Varying a minibinder against a Micromonospora STAS domain-containing protein

The surface that this minibinder covers, on a STAS domain-containing protein from Micromonospora, is built from helices and their adjoining loops. Leucine, isoleucine, alanine and glycine make up much of it, with aspartates and arginines among them.

Target sequence: MATPVLPARYTLPLVEVRVTELDLAGLPEVGAVFDRLLALRPAQVVLDLSDCQHLDAAAIGLLLDVHRRLTRADAALTVRDPSPRVRRILHITRLDQVLPIVSEEGPAA

Starting binder, 76 residues: SSMPLSTQIAFAVYLFRILESDGAQNVPELRKSFKRIKKIAKKLAEVVKKGEEPTEENRREHEELIEFLEIELELA

Computed backbone of the complex, before any changes:
């Protein structure tokens, strides 16, 4: 059934967001998106980084803030398909120890 | 951005501590400023721990810390 309205997508237990630019210039817009998503009380947010080439220090702070807020709501933030560069940044900042990182086939069970 | 400055400072201090343990002081481009930045990070950590409102000086110190961290991440 194809419908022009998919409001349940934002009330489903899983919400997916794809970003191409997670740096100081894009952070206000991305932060606002996350604020709206968290207001929907999802059980899981999947952040698709397959088209994202870099994370700066401010982006790391945003991800930690989103992680903390979702955890307080008994939910999870998952990162999908980081590039080799982004995966190295997640490793040295130890975000890979607190955020599940999954491949294209979907979030970790 | 809706993230308050005190929260931004807390995450910057956290990130500095993580990268410090991985040997940031061994990066030649960062070595000269490391001692000063470490002093700044300790000061900012106390501001956050005590729940104090960041001062204008703390805002400038946070900017220095962020600049240091950006260089470290670019060199990683």
């Amino acid at each position: 059934m194809a419908t022009p309205v998919l409001p349940a997508r934002y009330t489903l237990p899983l919400v997916e967001v794809r970003v191409t630019e997670l740096d100081l210039a894009g952070l206000p817009e991305v932060g606002a998106v996350f604020d709206r998503l968290l207001a929907l009380r999802p059980a899981q947010v999947v952040l698709d980084l397959s088209d994202c080439q870099h994370l700066d220090a401010a982006a790391i702070g945003l991800l930690l803030d989103v992680h903390r807020r979702l955890t307080r709501a008994d939910a999870a933030l998952t990162v999908r398909d980081p590039s080799p560069r982004v995966r190295r940044i997640l490793h040295i900042t130890r975000l890979d120890q607190v955020l599940p990182i999954v491949s294209e086939e979907g979030p970790a069970a | 951005s809706s993230m308050p400055l005190s929260t931004q400072i807390a995450f910057a201090v956290y990130l500095f501590r993580i990268l410090e343990s991985d040997g940031a002081q061994n990066v030649p481009e960062l070595r000269k400023s490391f001692k000063r930045i470490k002093k700044i990070a300790k000061k900012l950590a106390e501001v956050v721990k005590k729940g104090e409102e960041p001062t204008e000086e703390n805002r400038r110190e946070h900017e220095e810390l962020i600049e240091f961290l950006e260089i470290e991440l670019e060199l990683a």

The binder's first helix lies against the target from A57 to R68 and from I92 to R94. Its third helix meets target D56, A57, R85 and I92, and its N-terminal loop reaches target D35, L62 and D65. Every structure and binding effect described here is computed, and none has been measured in an experiment. Each trial mutates the template, meaning the best design so far, and is judged against it.

Trial 1. Problem: Binder L19, in the first helix, rests against target I92. What does L19F do to the starting design? Solution: Predicted affinity falls. The variant cannot be placed reliably on the target, so no contacts explain the result. This particular template may accommodate the larger ring poorly, and it stays as it is.

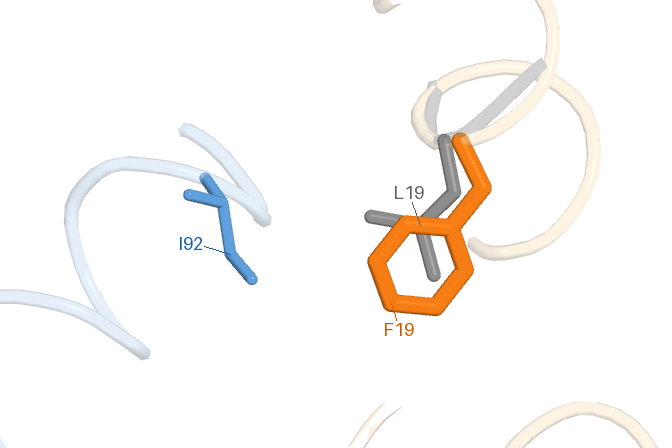
L19F overlaid on the earlier design's pose, with the old side chain in gray, the new one in orange and target I92 in blue. Throughout, dashed lines are the polar contacts of just the one model drawn; only those that persist from model to model count as bonds in the text.

Trial 2. Problem: In the third helix, binder L69 touches target A57, while binder L73 lies against target D56, A57 and I92 and makes a backbone hydrogen bond to R85. How does L69F+L73Y fare? Solution: Predicted binding is weaker, and both leucines stay. The variant's position on the target is uncertain. Aromatic rings may crowd the surface around target A57, although neither mutation is tested alone.

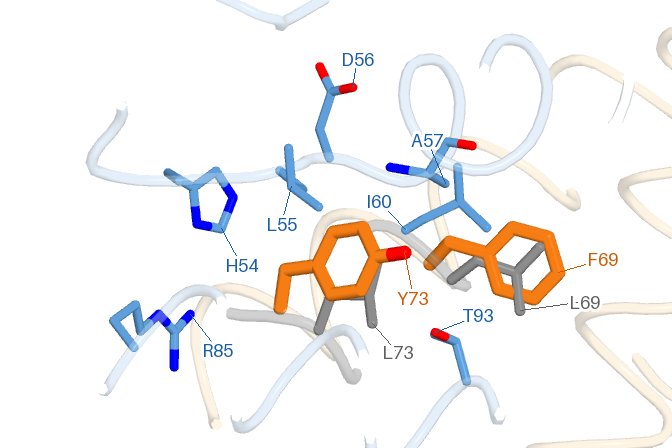
L69F+L73Y overlaid on the earlier pose, near target D56, A57, I60 and R85.

Trial 3. Problem: Binder I18, in the first helix, contacts target T93 and R94. Does moving its side-chain branch, with I18L, matter? Solution: The predicted effect is negative, so I18 remains. No dependable binding arrangement emerges. Since the two residues are similarly sized and nonpolar, shape is the likely difference.

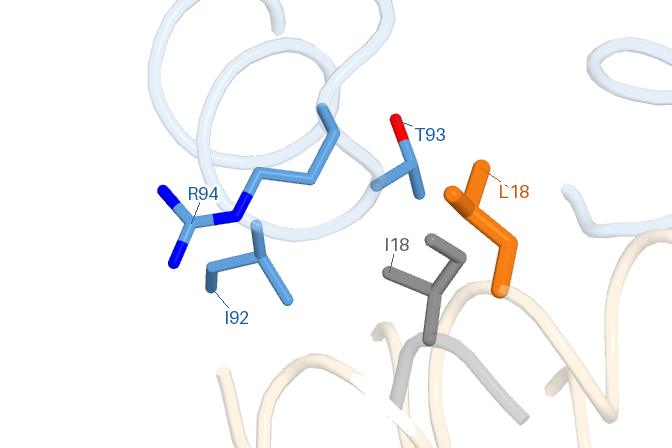
I18L beside target I92, T93 and R94.

Trial 4. Problem: Binder Y14, also in the first helix, leans on target L64. What follows from Y14Q? Solution: Predicted affinity is lower, and the template keeps its tyrosine. The modelled complex is too uncertain to read, but a smaller, polar glutamine probably covers a leucine less well than an aromatic ring does.

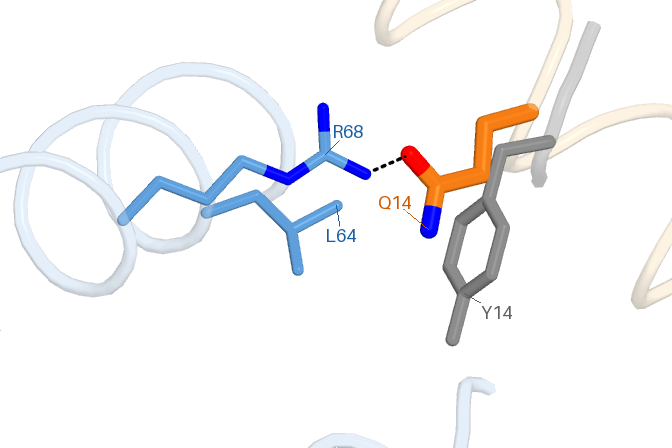
Y14Q with target L64 and R68.

Trial 5. Problem: Binder E70, in the third helix, presses against target D56 and A57 and hydrogen-bonds to the A57 backbone, with its negative charge close to that of D56. What happens with E70D? Solution: Predicted affinity rises sharply, and this variant becomes the template. Binder D70 retains the hydrogen bond and still sits near the like charge, but no longer presses on either target residue. Target A57 begins a helix, where exposed backbone amides welcome a carboxylate. The shorter side chain plausibly makes that bond with less crowding.

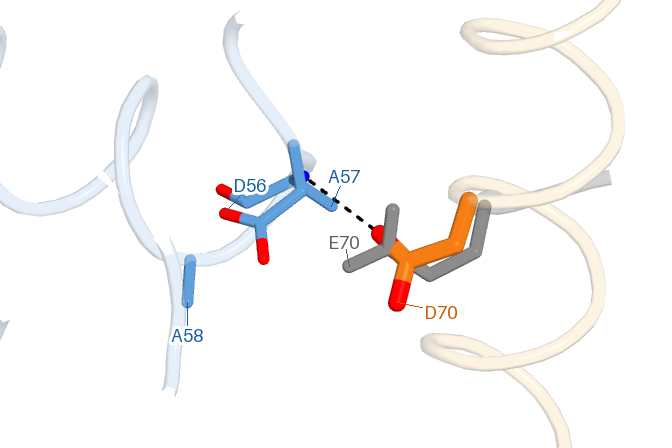
E70D next to target D56, A57 and A58.

Trial 6. Problem: The binder's last residue, A76, makes a backbone hydrogen bond to target R85. What is the effect of A76F? Solution: Predicted binding is weaker, so alanine stays. The ring settles on target I92 and binder E74 gains contact with target H54, but position 76 loses its bond to R85. The added packing may not repay the disturbance to the chain end.

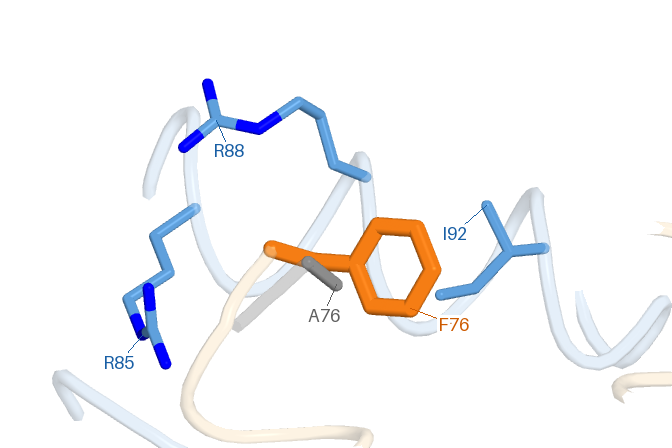
A76F among target R85, R88 and I92.

Trial 7. Problem: Binder S2, in the N-terminal loop, now only grazes target D35, and binder I18 contacts target T93 and R94. How does S2A+I18M compare? Solution: Predicted affinity falls, and neither mutation is kept. Binder A2 has no lasting contact, while M18 keeps the isoleucine's partners and adds a backbone hydrogen bond to target R94. These contacts do not explain the decline, and either mutation could be responsible.

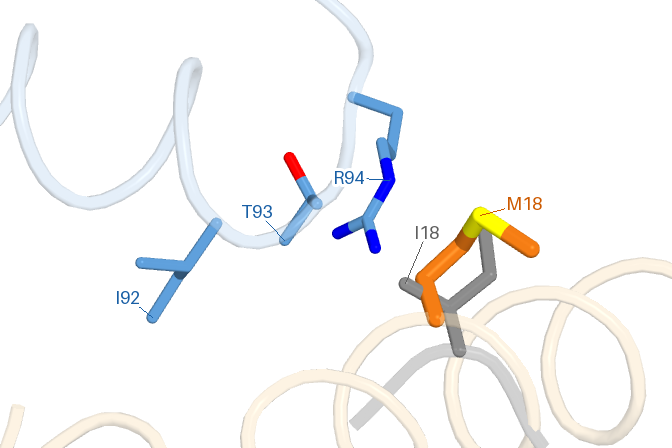
I18M with target I92, T93 and R94.

Trial 8. Problem: Binder M3, in the N-terminal loop, lies against target D65. What comes of M3K? Solution: The predicted effect is negative, leaving the template unchanged. The lysine forms a salt bridge with target D65, while binder L69 loses touch with target A57. An exposed ion pair competes with water, and here it may be worth less than methionine's packing.

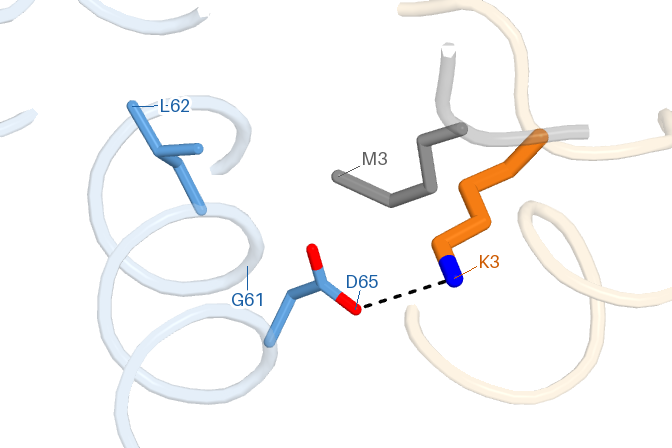
M3K near target G61, L62 and D65.

Trial 9. Problem: Binder A10, in the first helix, has no consistent partner, and binder I66, in the third, just brushes target A57. What does A10E+I66L bring? Solution: Predicted binding is stronger, and both mutations enter the template. Binder E10 forms a salt bridge with target R68, and binder L66 fits against target L24 and A57. Elsewhere, binder M3 gains contact with target G61, and binder L73 and A76 with target I92. Charge pairing and closer nonpolar packing could both contribute, but their shares cannot be separated.

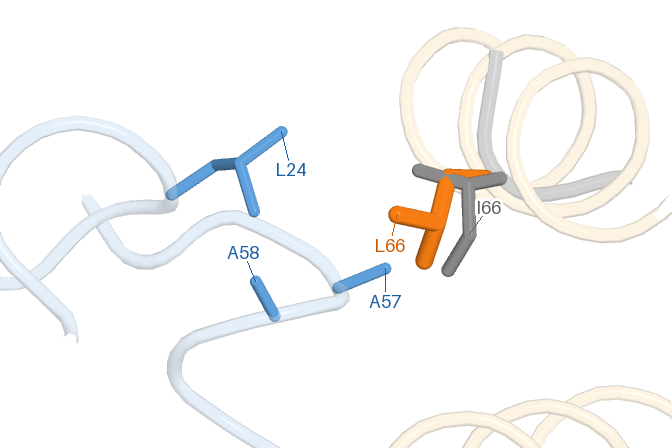
I66L beside target L24, A57 and A58.

Trial 10. Problem: Binder A76 now touches target I92 as well as bonding through its backbone to target R85. What does A76M change? Solution: Predicted affinity is about the same, and alanine is retained. The backbone bond moves to target R88. Binder L73 loses its links to target R85 and I92, and binder E74 its bond to target H54. The chain end seems able to adopt different arrangements of similar value.

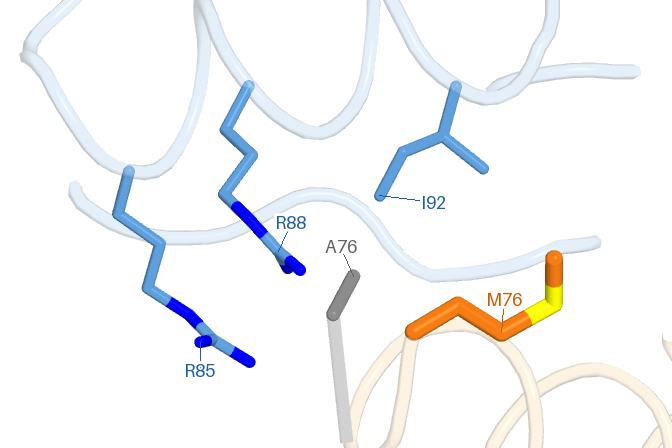
A76M with target R85, R88 and I92.

Trial 11. Problem: In the current template, binder M3 nestles against target G61 and L62. How does M3A fare? Solution: Predicted affinity is lower, so methionine stays. The alanine merely skims target D65, and binder L66 comes away from target L24. Together with the lysine result, this suggests that position 3 benefits from both length and nonpolar character.

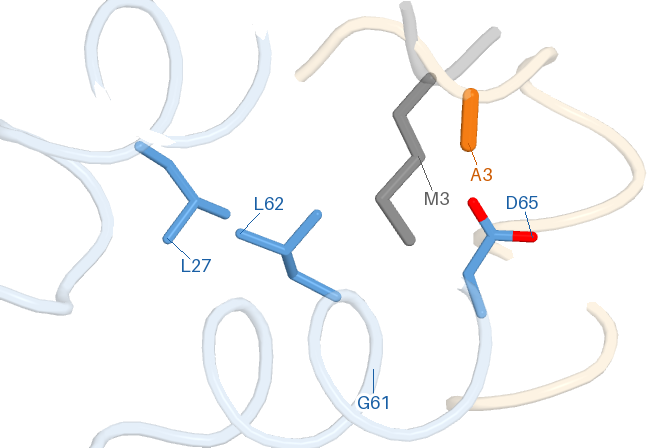
M3A near target L27, G61, L62 and D65.

Trial 12. Problem: Binder E74, late in the third helix, hydrogen-bonds to target H54 and, through its backbone, to target R85. What results from E74Y? Solution: Predicted binding is essentially unchanged, and the template stands. Tyrosine keeps the backbone bond but gives up the one to H54, while binder S2 gains a hydrogen bond to target D35. The H54 bond is perhaps of little value, or its loss is offset.

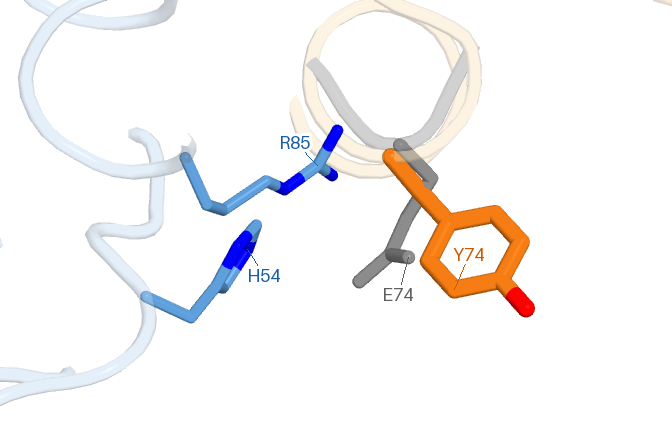
E74Y alongside target H54 and R85.

Trial 13. Problem: Binder D70 hydrogen-bonds to the backbone of target A57, close to the like charge of target D56. What does D70H do? Solution: Predicted affinity falls steeply, and aspartate is kept. Histidine loses the hydrogen bond and hardly reaches either residue. Binder L66 trades target L24 for A58, and binder L19 leaves target I92. A compact group bonded to the start of the target helix apparently matters more than relief from charge repulsion.

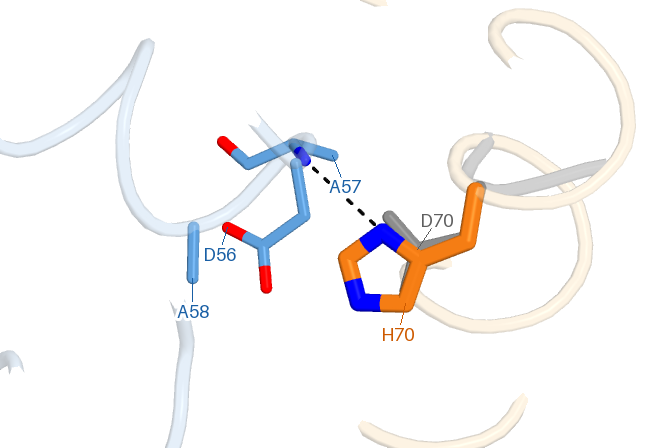
D70H next to target D56, A57 and A58.

Trial 14. Problem: Binder A24 sits in the loop after the first helix and makes no regular contact with the target. What follows from A24G? Solution: The predicted effect is neutral, and the mutation is not carried forward. Glycine finds no partner either, probably because this position lies outside the interface. Binder E74 again loses its bond to target H54 at no evident cost.

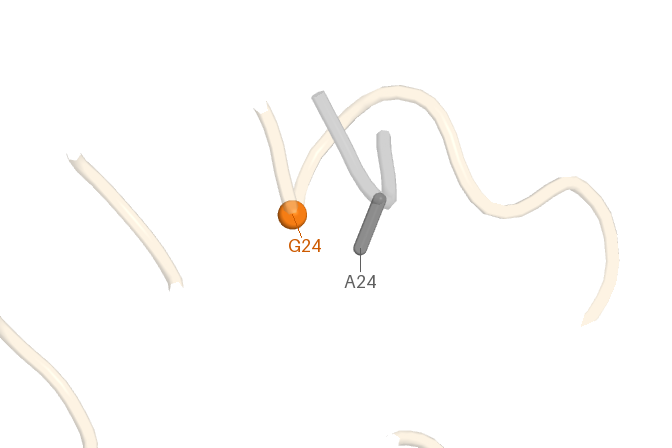
A24G, with no target residue close enough to be drawn.

Trial 15. Problem: Binder L19 still rests on target I92. How does L19E compare with the template? Solution: Predicted binding is far weaker, and the mutation is dropped. No trustworthy placement is found for the variant. A likely cause is the cost of drawing a carboxylate out of water to face a nonpolar isoleucine.

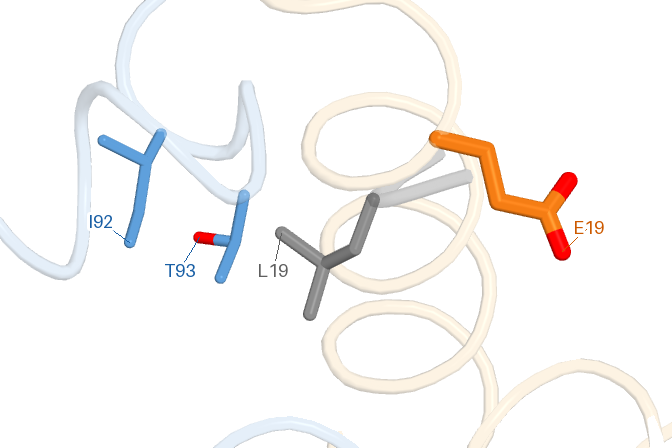
L19E overlaid on the earlier pose, beside target I92 and T93.

Trial 16. Problem: In the first helix, binder L15 sits against target A57, I60 and T93, while binder D22 lightly touches target I92. What is the effect of L15F+D22Y? Solution: Predicted affinity is much lower, so the template is unchanged. Binder F15 contacts target I60, G61, L64 and T93 but not A57, and binder Y22 lies on target I92 and R94. The phenylalanine may be too bulky for the leucine's place, or removing an acid near target R94 may be costly. This trial cannot tell which.

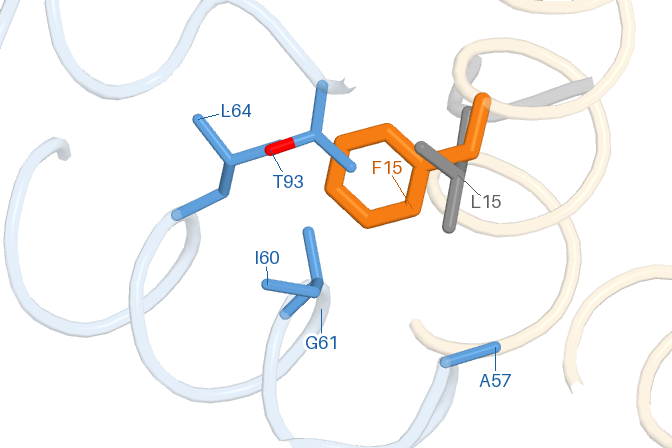
L15F among target A57, I60, G61, L64 and T93.

Trial 17. Problem: Binder E74 hydrogen-bonds to target H54, binder A76 touches target I92, and both make backbone bonds to target R85. What happens with E74Q+A76Y? Solution: Predicted affinity holds roughly level, and neither mutation is adopted. All those contacts persist, and binder Y76 adds a backbone bond to target R88, but binder L19 loses target I92. Gain and loss may cancel, and backbone bonds can survive a change of side chain.

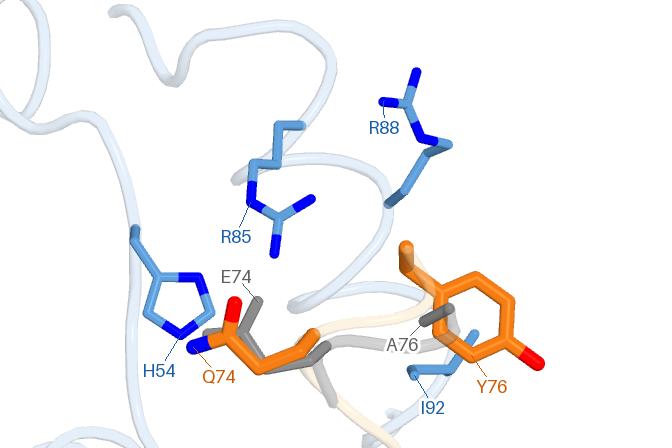
E74Q+A76Y with target H54, R85, R88 and I92.

Trial 18. Problem: Binder L19 contacts target I92 in a template that now carries A10E+I66L+E70D. What does L19F do here? Solution: Predicted affinity is higher, and the variant becomes the template. The ring spans target I92 and T93. Meanwhile binder I18 loses target T93, binder S21 its hydrogen bond to target R94, and binder A76 its contact with target I92. The same mutation lowers predicted affinity in trial 1, so the intervening mutations may seat the binder in a way that makes the ring useful.

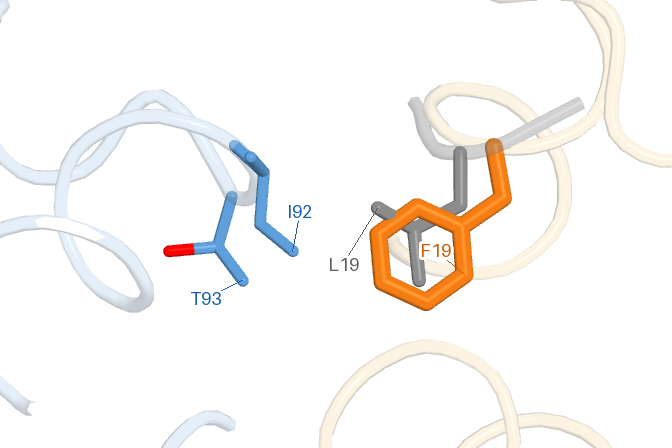
L19F against target I92 and T93.

The best design overall is that of trial 18, A10E+L19F+I66L+E70D. Its predicted binding is far stronger than the starting design's, and its interface is modelled with confidence.

Final sequence: SSMPLSTQIEFAVYLFRIFESDGAQNVPELRKSFKRIKKIAKKLAEVVKKGEEPTEENRREHEELLEFLDIELELA

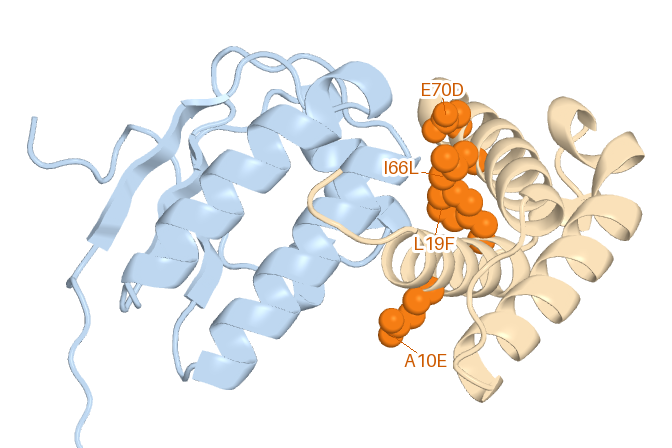
The final complex, with the target in pale blue, the binder in pale orange and the side chains that differ from the start as orange spheres.

Against this target, the predictions most clearly favor aspartate at binder position 70, hydrogen-bonded to the backbone of target A57 despite the nearby charge of D56. Glutamate and histidine both fare far worse. Around it, the favored design places binder leucines 66, 69 and 73 against target A57, with L66 also reaching target L24.

Along the first helix, the predictions favor a largely nonpolar face. Binder F11, never varied, and Y14 cover target L64, binder L15 meets target A57, I60 and T93, and binder I18 lies on target R94. Position 19 needs a nonpolar side chain against target I92, with phenylalanine preferred over leucine only in the later template. Binder E10 and D22 flank this face and pair with target R68 and R94, though neither is tested alone. At binder position 3, a long nonpolar side chain is favored near target G61 and L62.

The predictions argue against an acid at binder position 19, lysine or alanine at 3, glutamine at 14, leucine at 18, and paired aromatic replacements at 15 and 22 or at 69 and 73. Positions 74 and 76 tolerate several side chains without predicted gain, although phenylalanine at 76 is disfavored. A new contact alone does not ensure higher predicted affinity, and a mutation's predicted value can depend on the template that carries it.